Target, the lineage-specific thermal regulator protein: MAKSPAPALLQGTLDLLILHALQRGSLHGYAIAQTIHLLSDEVLRVEEGSLYPALYRLELDGAIAATWGLSENNRKAKYYELTRHGRRVLAAQHDTWTRLSMAVGRVLANQP

Starting antibody Fv, with heavy (HC) and light (LC) chains each numbered sequentially: VH: QVQLQESGPGLVKPSQTLSLTCSFSGFSLNSSYVEVGWIRQPSGKGLEWLAYIEGEDIKQYNPSLKSRLTISKDTSKNQVSLKITSVTAADTAVYFCARFYDDGYDYWGQGTLVTVSS VL: DIQMTQSTSSLSASVGDRVTITCRASQRINKYLAWYQQKPGKAVKLLIYYADRLQSGVPSRFSGSGSGTDYTLTISSLQQEDFATYFCQQNLLNSDTFGQGTKLEIK

The predicted pose of the binder on its target:
């Protein structure tokens, strides 16, 4: 039987997806991953080993801010929200992704 | 037309809490892309940023004053409030509120003078 | 904390002069810099945002330039109504810092 591994995220796209997920309000880490999974029609799965280092980096850069609150399970959780700087980073990364995805699409559509 | 108007007590005694209200019209504070900030100016001095709040209730404070500042909003009244605790004579200034949109404070109120004196 | 320095506190000029006001940041601010005009008894007015973009309704004689840490406001031909105090402001991250201001006076 052939293996059917889940698709890996393209290198450099995780930050974009995190920032996008936070546009509508604050979320804790699990909710961010769940949002990305649902919005991708259950194709993209973000693992803790990738998610939390990216959240840490984005927080250090000032793109997201964090507070402590209670999750849906009444457990203490770190909630993240998009900042002024984060909205600027999101816009820039979205534009870059749009140009990249169109360029790749042209290469794949043309005969070598 | 965008307009902002500050209101405050005029005179406050040392150690008391200064409360300010910014009432605005011509826009809604309903997204993370629009912010209302507070800036003050002591007589003959420059402008000092105090805080801002945006439509998704994210708040930022001047780090040197953060322990004394509280910013809040009432979206239904189109108002933003600022409180400054434990005031001293150094808090005497004209206080402005202003809208931040598209990388600048594009509309300002006319300012309200607050004097801290015994 | 990002410091903004306007090294000239007062500048004298005549109507028709070309005037340049400078502003230096303590670190790179990636053009997230605005210029404001303040006159006594008037609301503060935004002139320039993102270092070089002219705000709607501002006369074209005003322009901004700069990158990195060094930024300038230029008035190409000074008018009577331009005598005022000018402030720069950084808004790179999640806080704001204003320069000390430069007062432009009639010579």
């Amino acid at each position: 039987m052939a293996k059917s591994p889940a698709p890996a995220l393209l290198q450099g796209t995780l930050d974009l997806l995190i920032l996008h997920a936070l546009q509508r309000g604050s979320l804790h880490g699990y909710a961010i991953a769940q949002t990305i999974h649902l919005l991708s029609d259950e194709v993209l799965r973000v693992e803790e080993g990738s998610l939390y280092p990216a959240l840490y980096r984005l927080e250090l850069d000032g793109a997201i801010a964090a507070t402590w609150g209670l999750s849906e399970n009444n457990r203490k959780a770190k909630y993240y929200e998009l900042t002024r700087h984060g909205r600027r980073v999101l816009a820039a990364q979205h534009d870059t992704w749009t140009r990249l995805s169109m360029a790749v699409g042209r290469v794949l559509a043309n005969q070598p | 037309q965008v307009q902002l108007q500050e209101s405050g007590p005029g005179l406050v005694k040392p150690s008391q809490t200064l409360s300010l209200t910014c009432s605005f019209s011509g826009f809604s504070l309903n997204s993370s892309y629009v912010e209302v900030g507070w800036i003050r100016q002591p007589s003959g001095k420059g402008l000092e940023w105090l805080a801002y709040i945006e439509g998704e209730d994210i708040k930022q404070y001047n780090p040197s004053l953060k322990s004394r500042l509280t910013i809040s909003k009432d979206t239904s009244k189109n108002q933003v409030s600022l409180k400054i605790t434990s005031v001293t004579a150094a808090d005497t200034a004209v206080y402005f509120c202003a809208r931040f949109y598209d990388d600048g404070y594009d509309y300002w109120g006319q300012g309200t003078l607050v004097t801290v004196s015994s | 904390d990002i410091q903004m320095t306007q090294s000239t506190s007062s500048l004298s000029a005549s109507v028709g002069d070309r005037v340049t006001i400078t502003c230096r940041a303590s670190q790179r601010i990636n053009k997230y810099l605005a210029w404001y005009q303040q006159k006594p008894g008037k609301a503060v007015k935004l002139l320039i945002y993102y270092a070089d973009r002219l705000q709607s309704g501002v006369p074209s004689r005003f322009s901004g330039s700069g990158s990195g840490t060094d930024y300038t406001l230029t008035i190409s031909s000074l008018q009577q109504e331009d005598f005022a105090t000018y402030f720069c402001q950084q808004n790179l991250l999640n806080s704001d810092t204003f320069g000390q201001g430069t007062k432009l006076e009639i010579k």

Nothing here is measured in the laboratory; all structures and effects on binding are a model's predictions.

What does HC Ile58Phe + LC Tyr32Lys + LC Asp96Ile do to the starting design?

It is predicted to weaken binding. No reliable pose emerges, but the mutations remove LC Asp96's salt bridge to target Arg84 and put a positive lysine where LC Tyr32 rests against target Arg88. Both plausibly suit these arginines poorly.

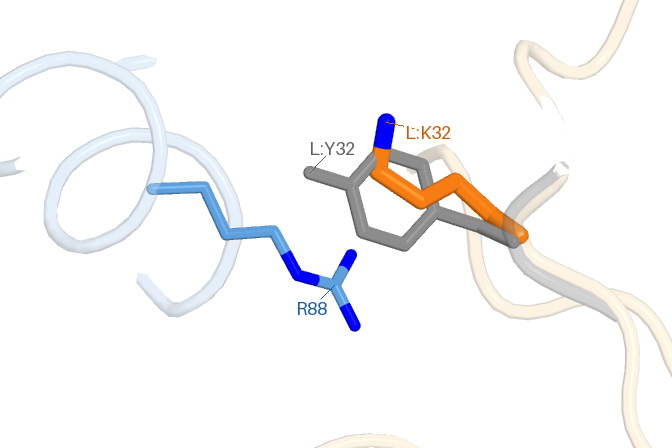
LC Tyr32Lys overlaid on the starting pose near target Arg88, with the old side chain gray, the new orange and the target blue. These views use one predicted model apiece and draw its polar contacts as dashes; the discussion ignores those that don't recur across predictions.

How does HC Ile58Tyr fare?

The modelled interface improves, and this mutant becomes the incumbent. The isoleucine lies against target Glu81, whereas the tyrosine meets target Arg87, whose flat guanidinium group may suit an aromatic ring. LC Asn94 also gains a hydrogen bond to the backbone of target Leu82.

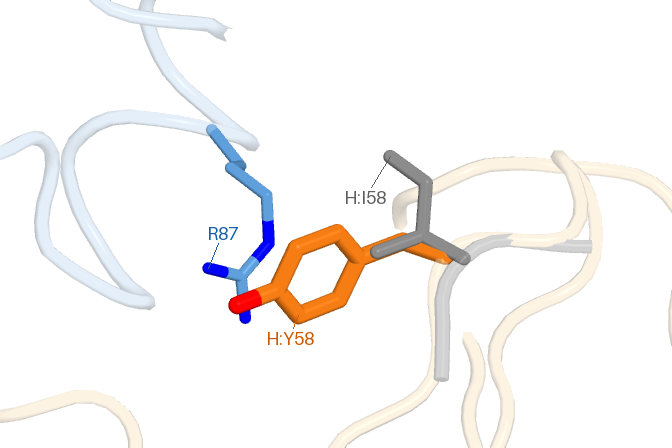
HC Ile58Tyr beside target Arg87, with the two binders superimposed.

What comes of HC Phe100Glu + LC Asn30Tyr + LC Tyr32Gln?

Predicted binding is about the same, so the incumbent stays. HC Glu100 trades packing against target Arg84 for salt bridges to Arg84 and Arg88, and LC Tyr30 settles against target Glu59 and Ala65. Losses may offset these gains, as LC Gln32 gives up the tyrosine's hydrogen bonds to target Asp61 and His85.

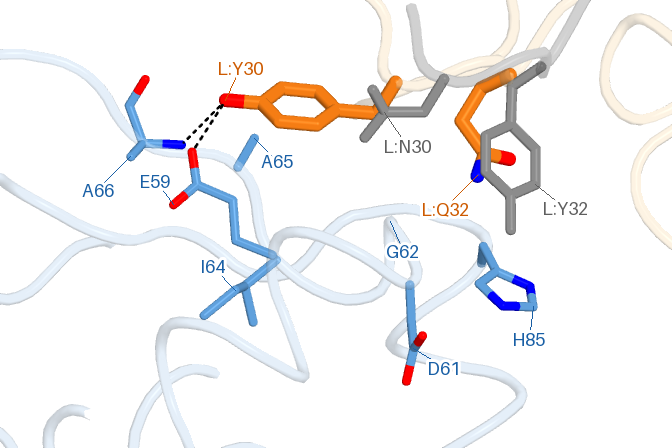
LC Asn30Tyr + LC Tyr32Gln near target Glu59, Asp61, Ala65 and His85.

And HC Tyr33Asp + HC Glu54Asp + HC Tyr58Ile?

Little change in affinity is expected, and the mutant is set aside. HC Asp54 keeps the salt bridge to target Arg87, while the tyrosines' contacts with target Arg87 and Arg88 largely vanish. The contacts do not explain why this costs so little.

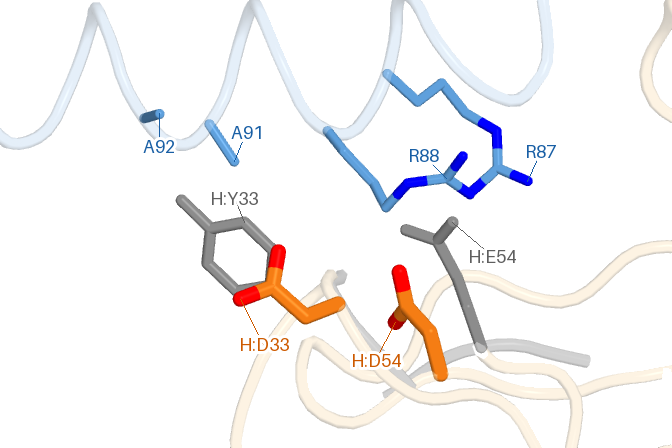
HC Tyr33Asp + HC Glu54Asp near target Arg87, Arg88 and Ala92.

What is the effect of HC Ser32Ala + HC Glu54Asp + LC Leu92Tyr?

The modelled interface deteriorates sharply. In the incumbent, HC Glu54 pairs with target Arg87 and LC Leu92 sits against target Gly62. The mutant cannot be placed with confidence, so the fate of these contacts is unclear.

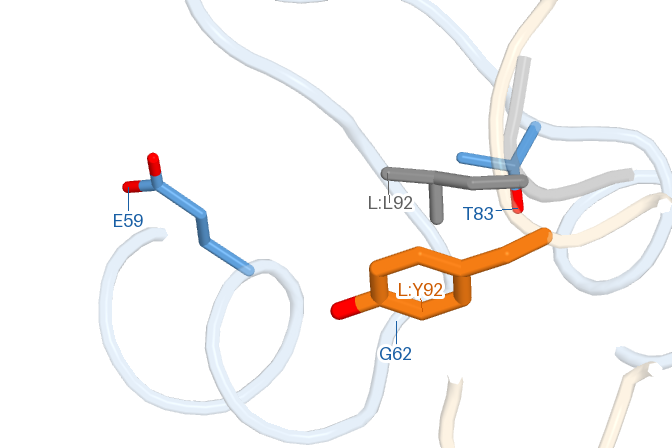
LC Leu92Tyr near target Glu59, Gly62 and Thr83.

What about LC Asn30Arg alone?

It is expected to hurt greatly. The asparagine, in CDR-L1, hydrogen-bonds to the backbone of target Glu59. A longer, charged side chain may not reproduce that bond in this design, though there is no dependable pose to check.

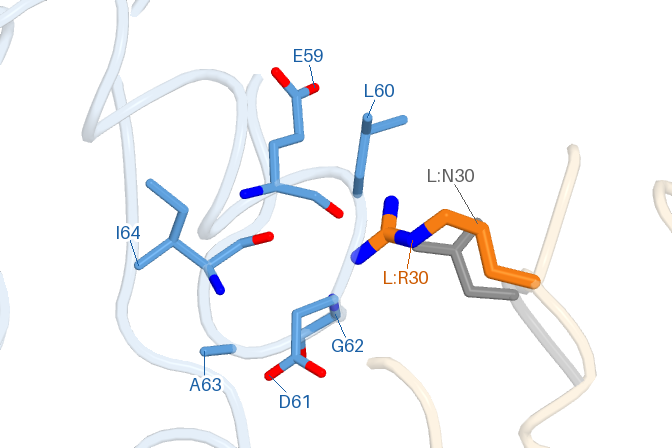
LC Asn30Arg overlaid on the incumbent's pose near target Glu59 to Ile64.

How does HC Glu54Asp do by itself?

This mutant is predicted to bind far worse, and its placement is uncertain. Aspartate keeps the charge but is one methylene shorter, which could strain the salt bridge to target Arg87. Yet it forms that bridge alongside HC Tyr33Asp + HC Tyr58Ile, so any problem of reach probably depends on its neighbours.

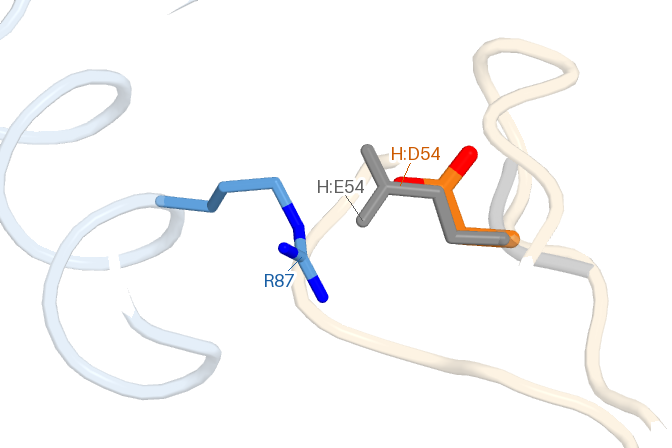
HC Glu54Asp overlaid on the incumbent's pose beside target Arg87.

What happens with HC Tyr33Glu + LC Tyr32Ser + LC Leu93Ile?

The combination is expected to reduce affinity. HC Glu33 only grazes target Arg88, where the tyrosine packed, and LC Ser32 loses hold of target Asp61 and His85. New contacts, including LC Ile93 against target Glu81, apparently fail to compensate.

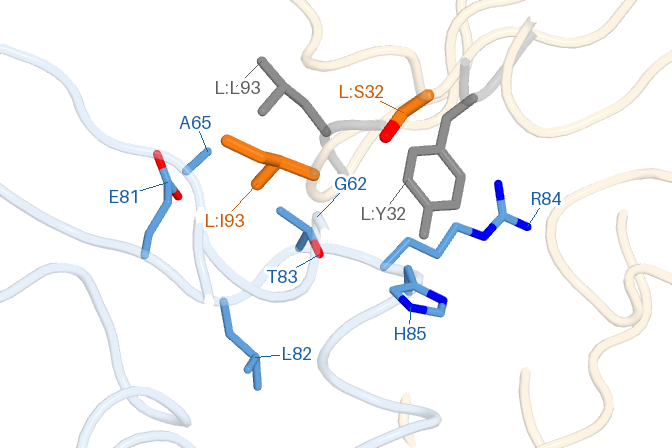
LC Leu93Ile + LC Tyr32Ser near target Gly62, Glu81 and His85.

Where does HC Asp103Ser + LC Tyr32Lys + LC Asp96Ser lead?

It is predicted to weaken binding severely, leaving no trustworthy pose. Serines cannot replace the salt bridges from HC Asp103 to target Arg88 and from LC Asp96 to target Arg84. Removing two acids while adding a lysine probably mismatches this positive surface.

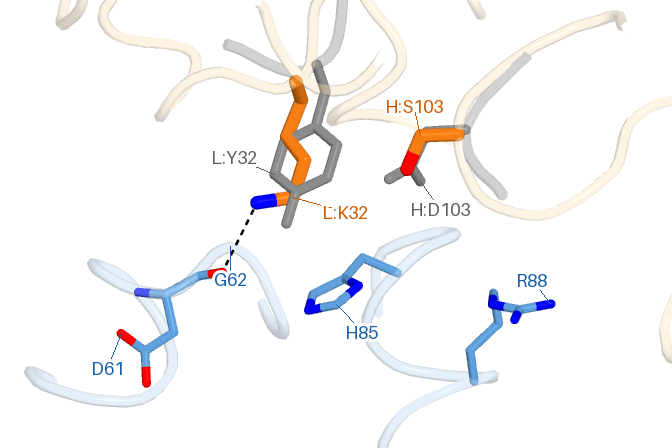
LC Tyr32Lys + HC Asp103Ser near target Asp61, His85 and Arg88.

How does HC Ser32Trp + HC Tyr52Trp + HC Phe100Ile compare?

Much worse binding is predicted, with no clear pose. HC Tyr52 and HC Phe100 both rest against target Arg84 in the incumbent. Reshaping them may disturb that fit, and tryptophan may be too bulky for HC position 32.

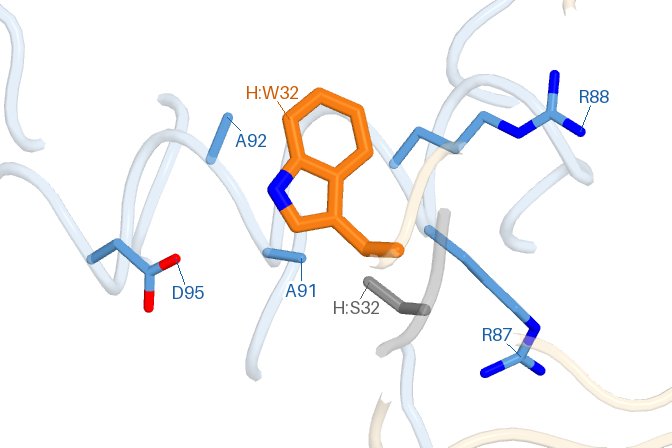
HC Ser32Trp near target Arg87, Arg88 and Ala91.

What does HC Ser32Trp + HC Glu35Asp + LC Leu92Gln bring?

It is expected to reduce affinity substantially. HC Glu35 bridges to both Arg84 and Arg87 of the target, and a shorter acid might not reach them. With three mutations and an unresolved pose, the cause stays open.

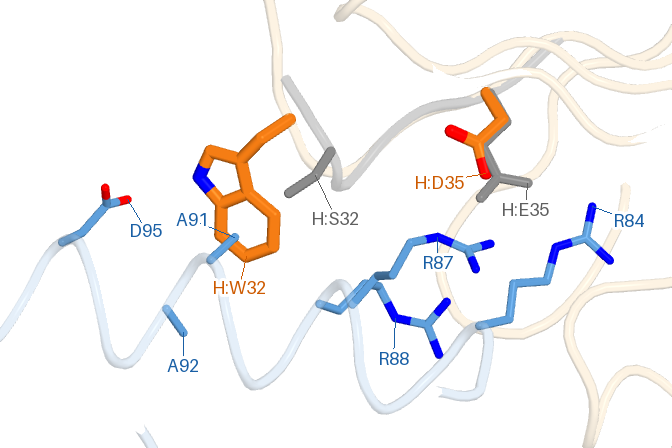
HC Ser32Trp + HC Glu35Asp overlaid on the incumbent's pose near target Arg84, Arg87 and Arg88.

What follows from HC Glu54Asp + LC Leu92Tyr + LC Asn94Leu?

This set is predicted to strengthen binding, and all three mutations enter the incumbent. In CDR-L3, LC Tyr92 exchanges contact with target Gly62 for packing against Ala65 and Thr83, plus a backbone-to-backbone hydrogen bond with Arg84. LC Leu94 replaces the asparagine's hydrogen bonds with packing against target Arg84 and Arg87, while HC Asp54 retains the bridge to Arg87.

The first two mutations fare badly alongside HC Ser32Ala, so the leucine may help accommodate them, but it is never tested alone.

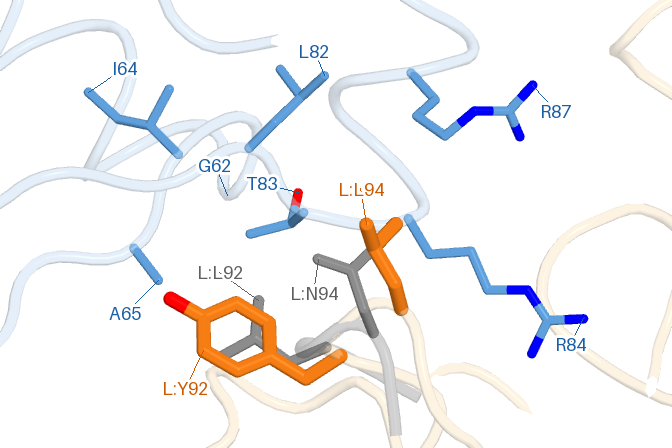
LC Asn94Leu + LC Leu92Tyr near target Ala65, Thr83, Arg84 and Arg87.

And HC Tyr33Arg + HC Tyr58Glu + HC Asp103Asn?

The modelled interface deteriorates, and the antibody docks differently. HC Arg33 meets target Gly62 instead of Ala92, HC Glu58 finds no lasting partner, and HC Asn103 swaps the salt bridge to target Arg88 for hydrogen bonds to Glu81 and Arg87. Losing the ring and the bridge may unsettle the earlier pose.

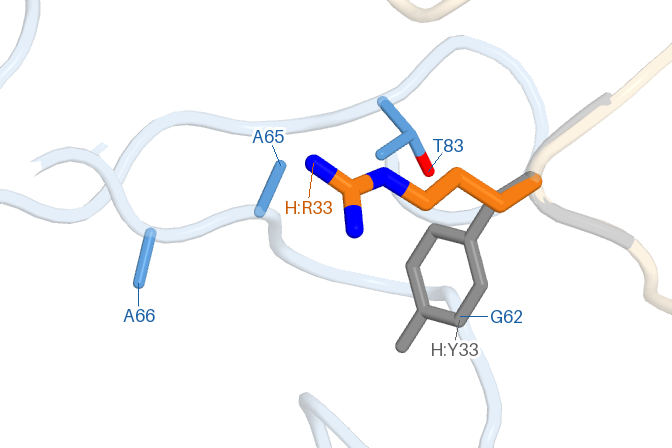
HC Tyr33Arg near target Gly62, Ala65 and Thr83, with the two binders superimposed.

How does HC Ser32Phe + LC Tyr32Asn + LC Leu93Gly perform?

It is expected to hurt considerably. HC Phe32 and LC Asn32 gain hydrogen bonds to target Arg87 and Gly62, respectively. These seem poor payment for the lost packing of LC Tyr32 against target His85 and of LC Leu94 against target Arg84 and Arg87.

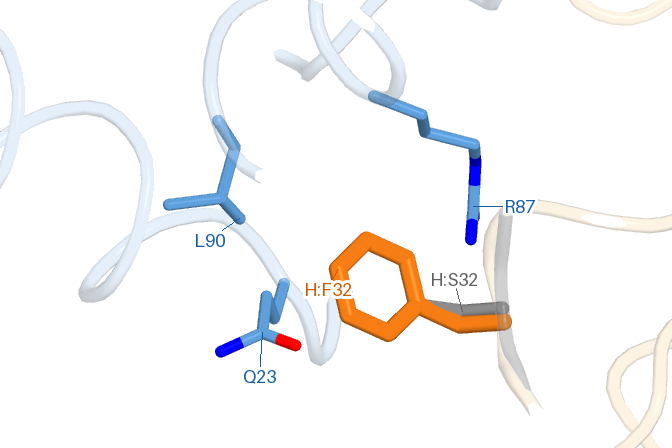
HC Ser32Phe near target Gln23, Arg87 and Leu90, with the two binders superimposed.

What about HC Ser32Ala + HC Tyr52Thr + LC Asn30Arg?

The trio is expected to enhance affinity and is carried forward. LC Arg30 hydrogen-bonds to the backbone of target Leu60 and lies against Gly62, where the asparagine only brushes the surface. HC Ala32 stays peripheral, and HC Thr52 largely releases target Arg84. Target Arg87 switches its salt bridge from HC Glu35 to HC Glu56, and HC Tyr58 gains a hydrogen bond to the backbone of target Gln23.

Since LC Asn30Arg alone is predicted to hurt an earlier incumbent, its value appears to depend on context.

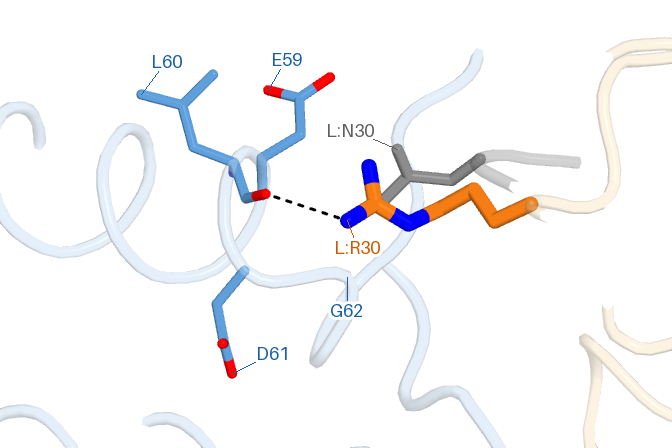
LC Asn30Arg near target Glu59, Leu60, Asp61 and Gly62.

What results from HC Ala32Leu + HC Tyr58Ser + LC Arg30Tyr?

This mutant is predicted to bind far worse. HC Leu32 adds packing against target Arg88 and Ala91, but HC Ser58 loses the ring's grip on target Gln23 and Arg87, and LC Tyr30 lacks the bond to target Leu60. HC Glu56's salt bridge also disappears, and together these losses probably dominate.

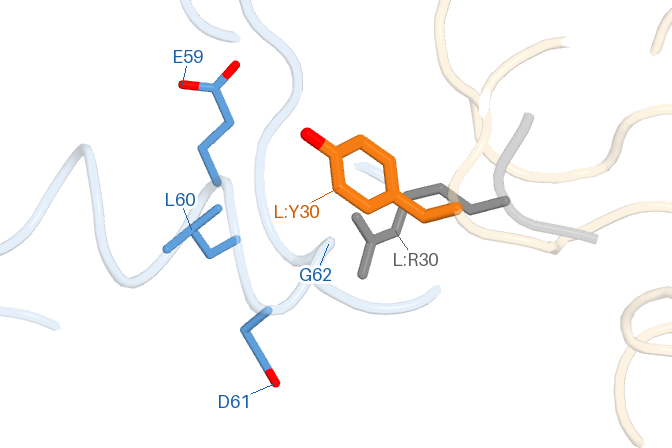
LC Arg30Tyr near target Glu59, Leu60, Asp61 and Gly62.

Which design comes out best overall?

It carries HC Ser32Ala + HC Tyr52Thr + HC Glu54Asp + HC Ile58Tyr + LC Asn30Arg + LC Leu92Tyr + LC Asn94Leu, has a confidently modelled interface, and is predicted to bind far better than the start: VH: QVQLQESGPGLVKPSQTLSLTCSFSGFSLNSAYVEVGWIRQPSGKGLEWLATIDGEDYKQYNPSLKSRLTISKDTSKNQVSLKITSVTAADTAVYFCARFYDDGYDYWGQGTLVTVSS VL: DIQMTQSTSSLSASVGDRVTITCRASQRIRKYLAWYQQKPGKAVKLLIYYADRLQSGVPSRFSGSGSGTDYTLTISSLQQEDFATYFCQQNYLLSDTFGQGTKLEIK

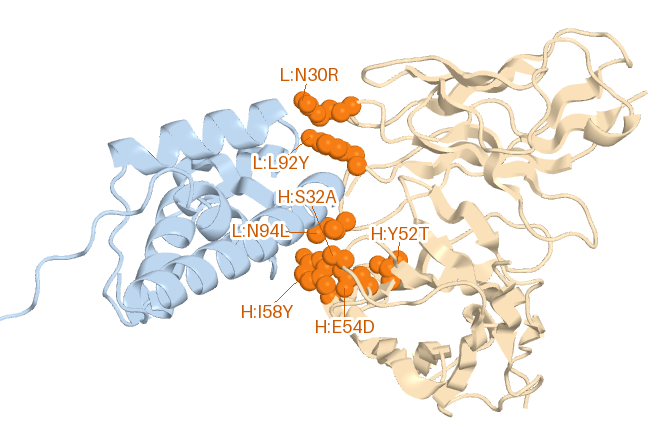
The final complex, with the target pale blue, the binder pale orange and side chains that differ from the start as orange spheres.

What does this target want from a binder?

The predictions favor acids facing its arginines: HC Glu35 and LC Asp96 for Arg84, HC Asp54 and HC Glu56 for Arg87, and HC Asp103 for Arg88. They also favor aromatic packing, with HC Tyr58 against target Arg87 (the only gain isolated to one mutation), HC Phe100 against Arg84, HC Tyr33 against Arg88 and LC Tyr32 against His85. LC Tyr92 and LC Leu94 add nonpolar surface around target Thr83, and LC Arg30 donates a hydrogen bond to the target's backbone.

The predictions disfavor combinations that strip the acid from HC 103 or LC 96, put lysine at LC 32, or place a bulky residue at HC 32. They also argue against adopting HC Glu54Asp or LC Asn30Arg without the accompanying mutations.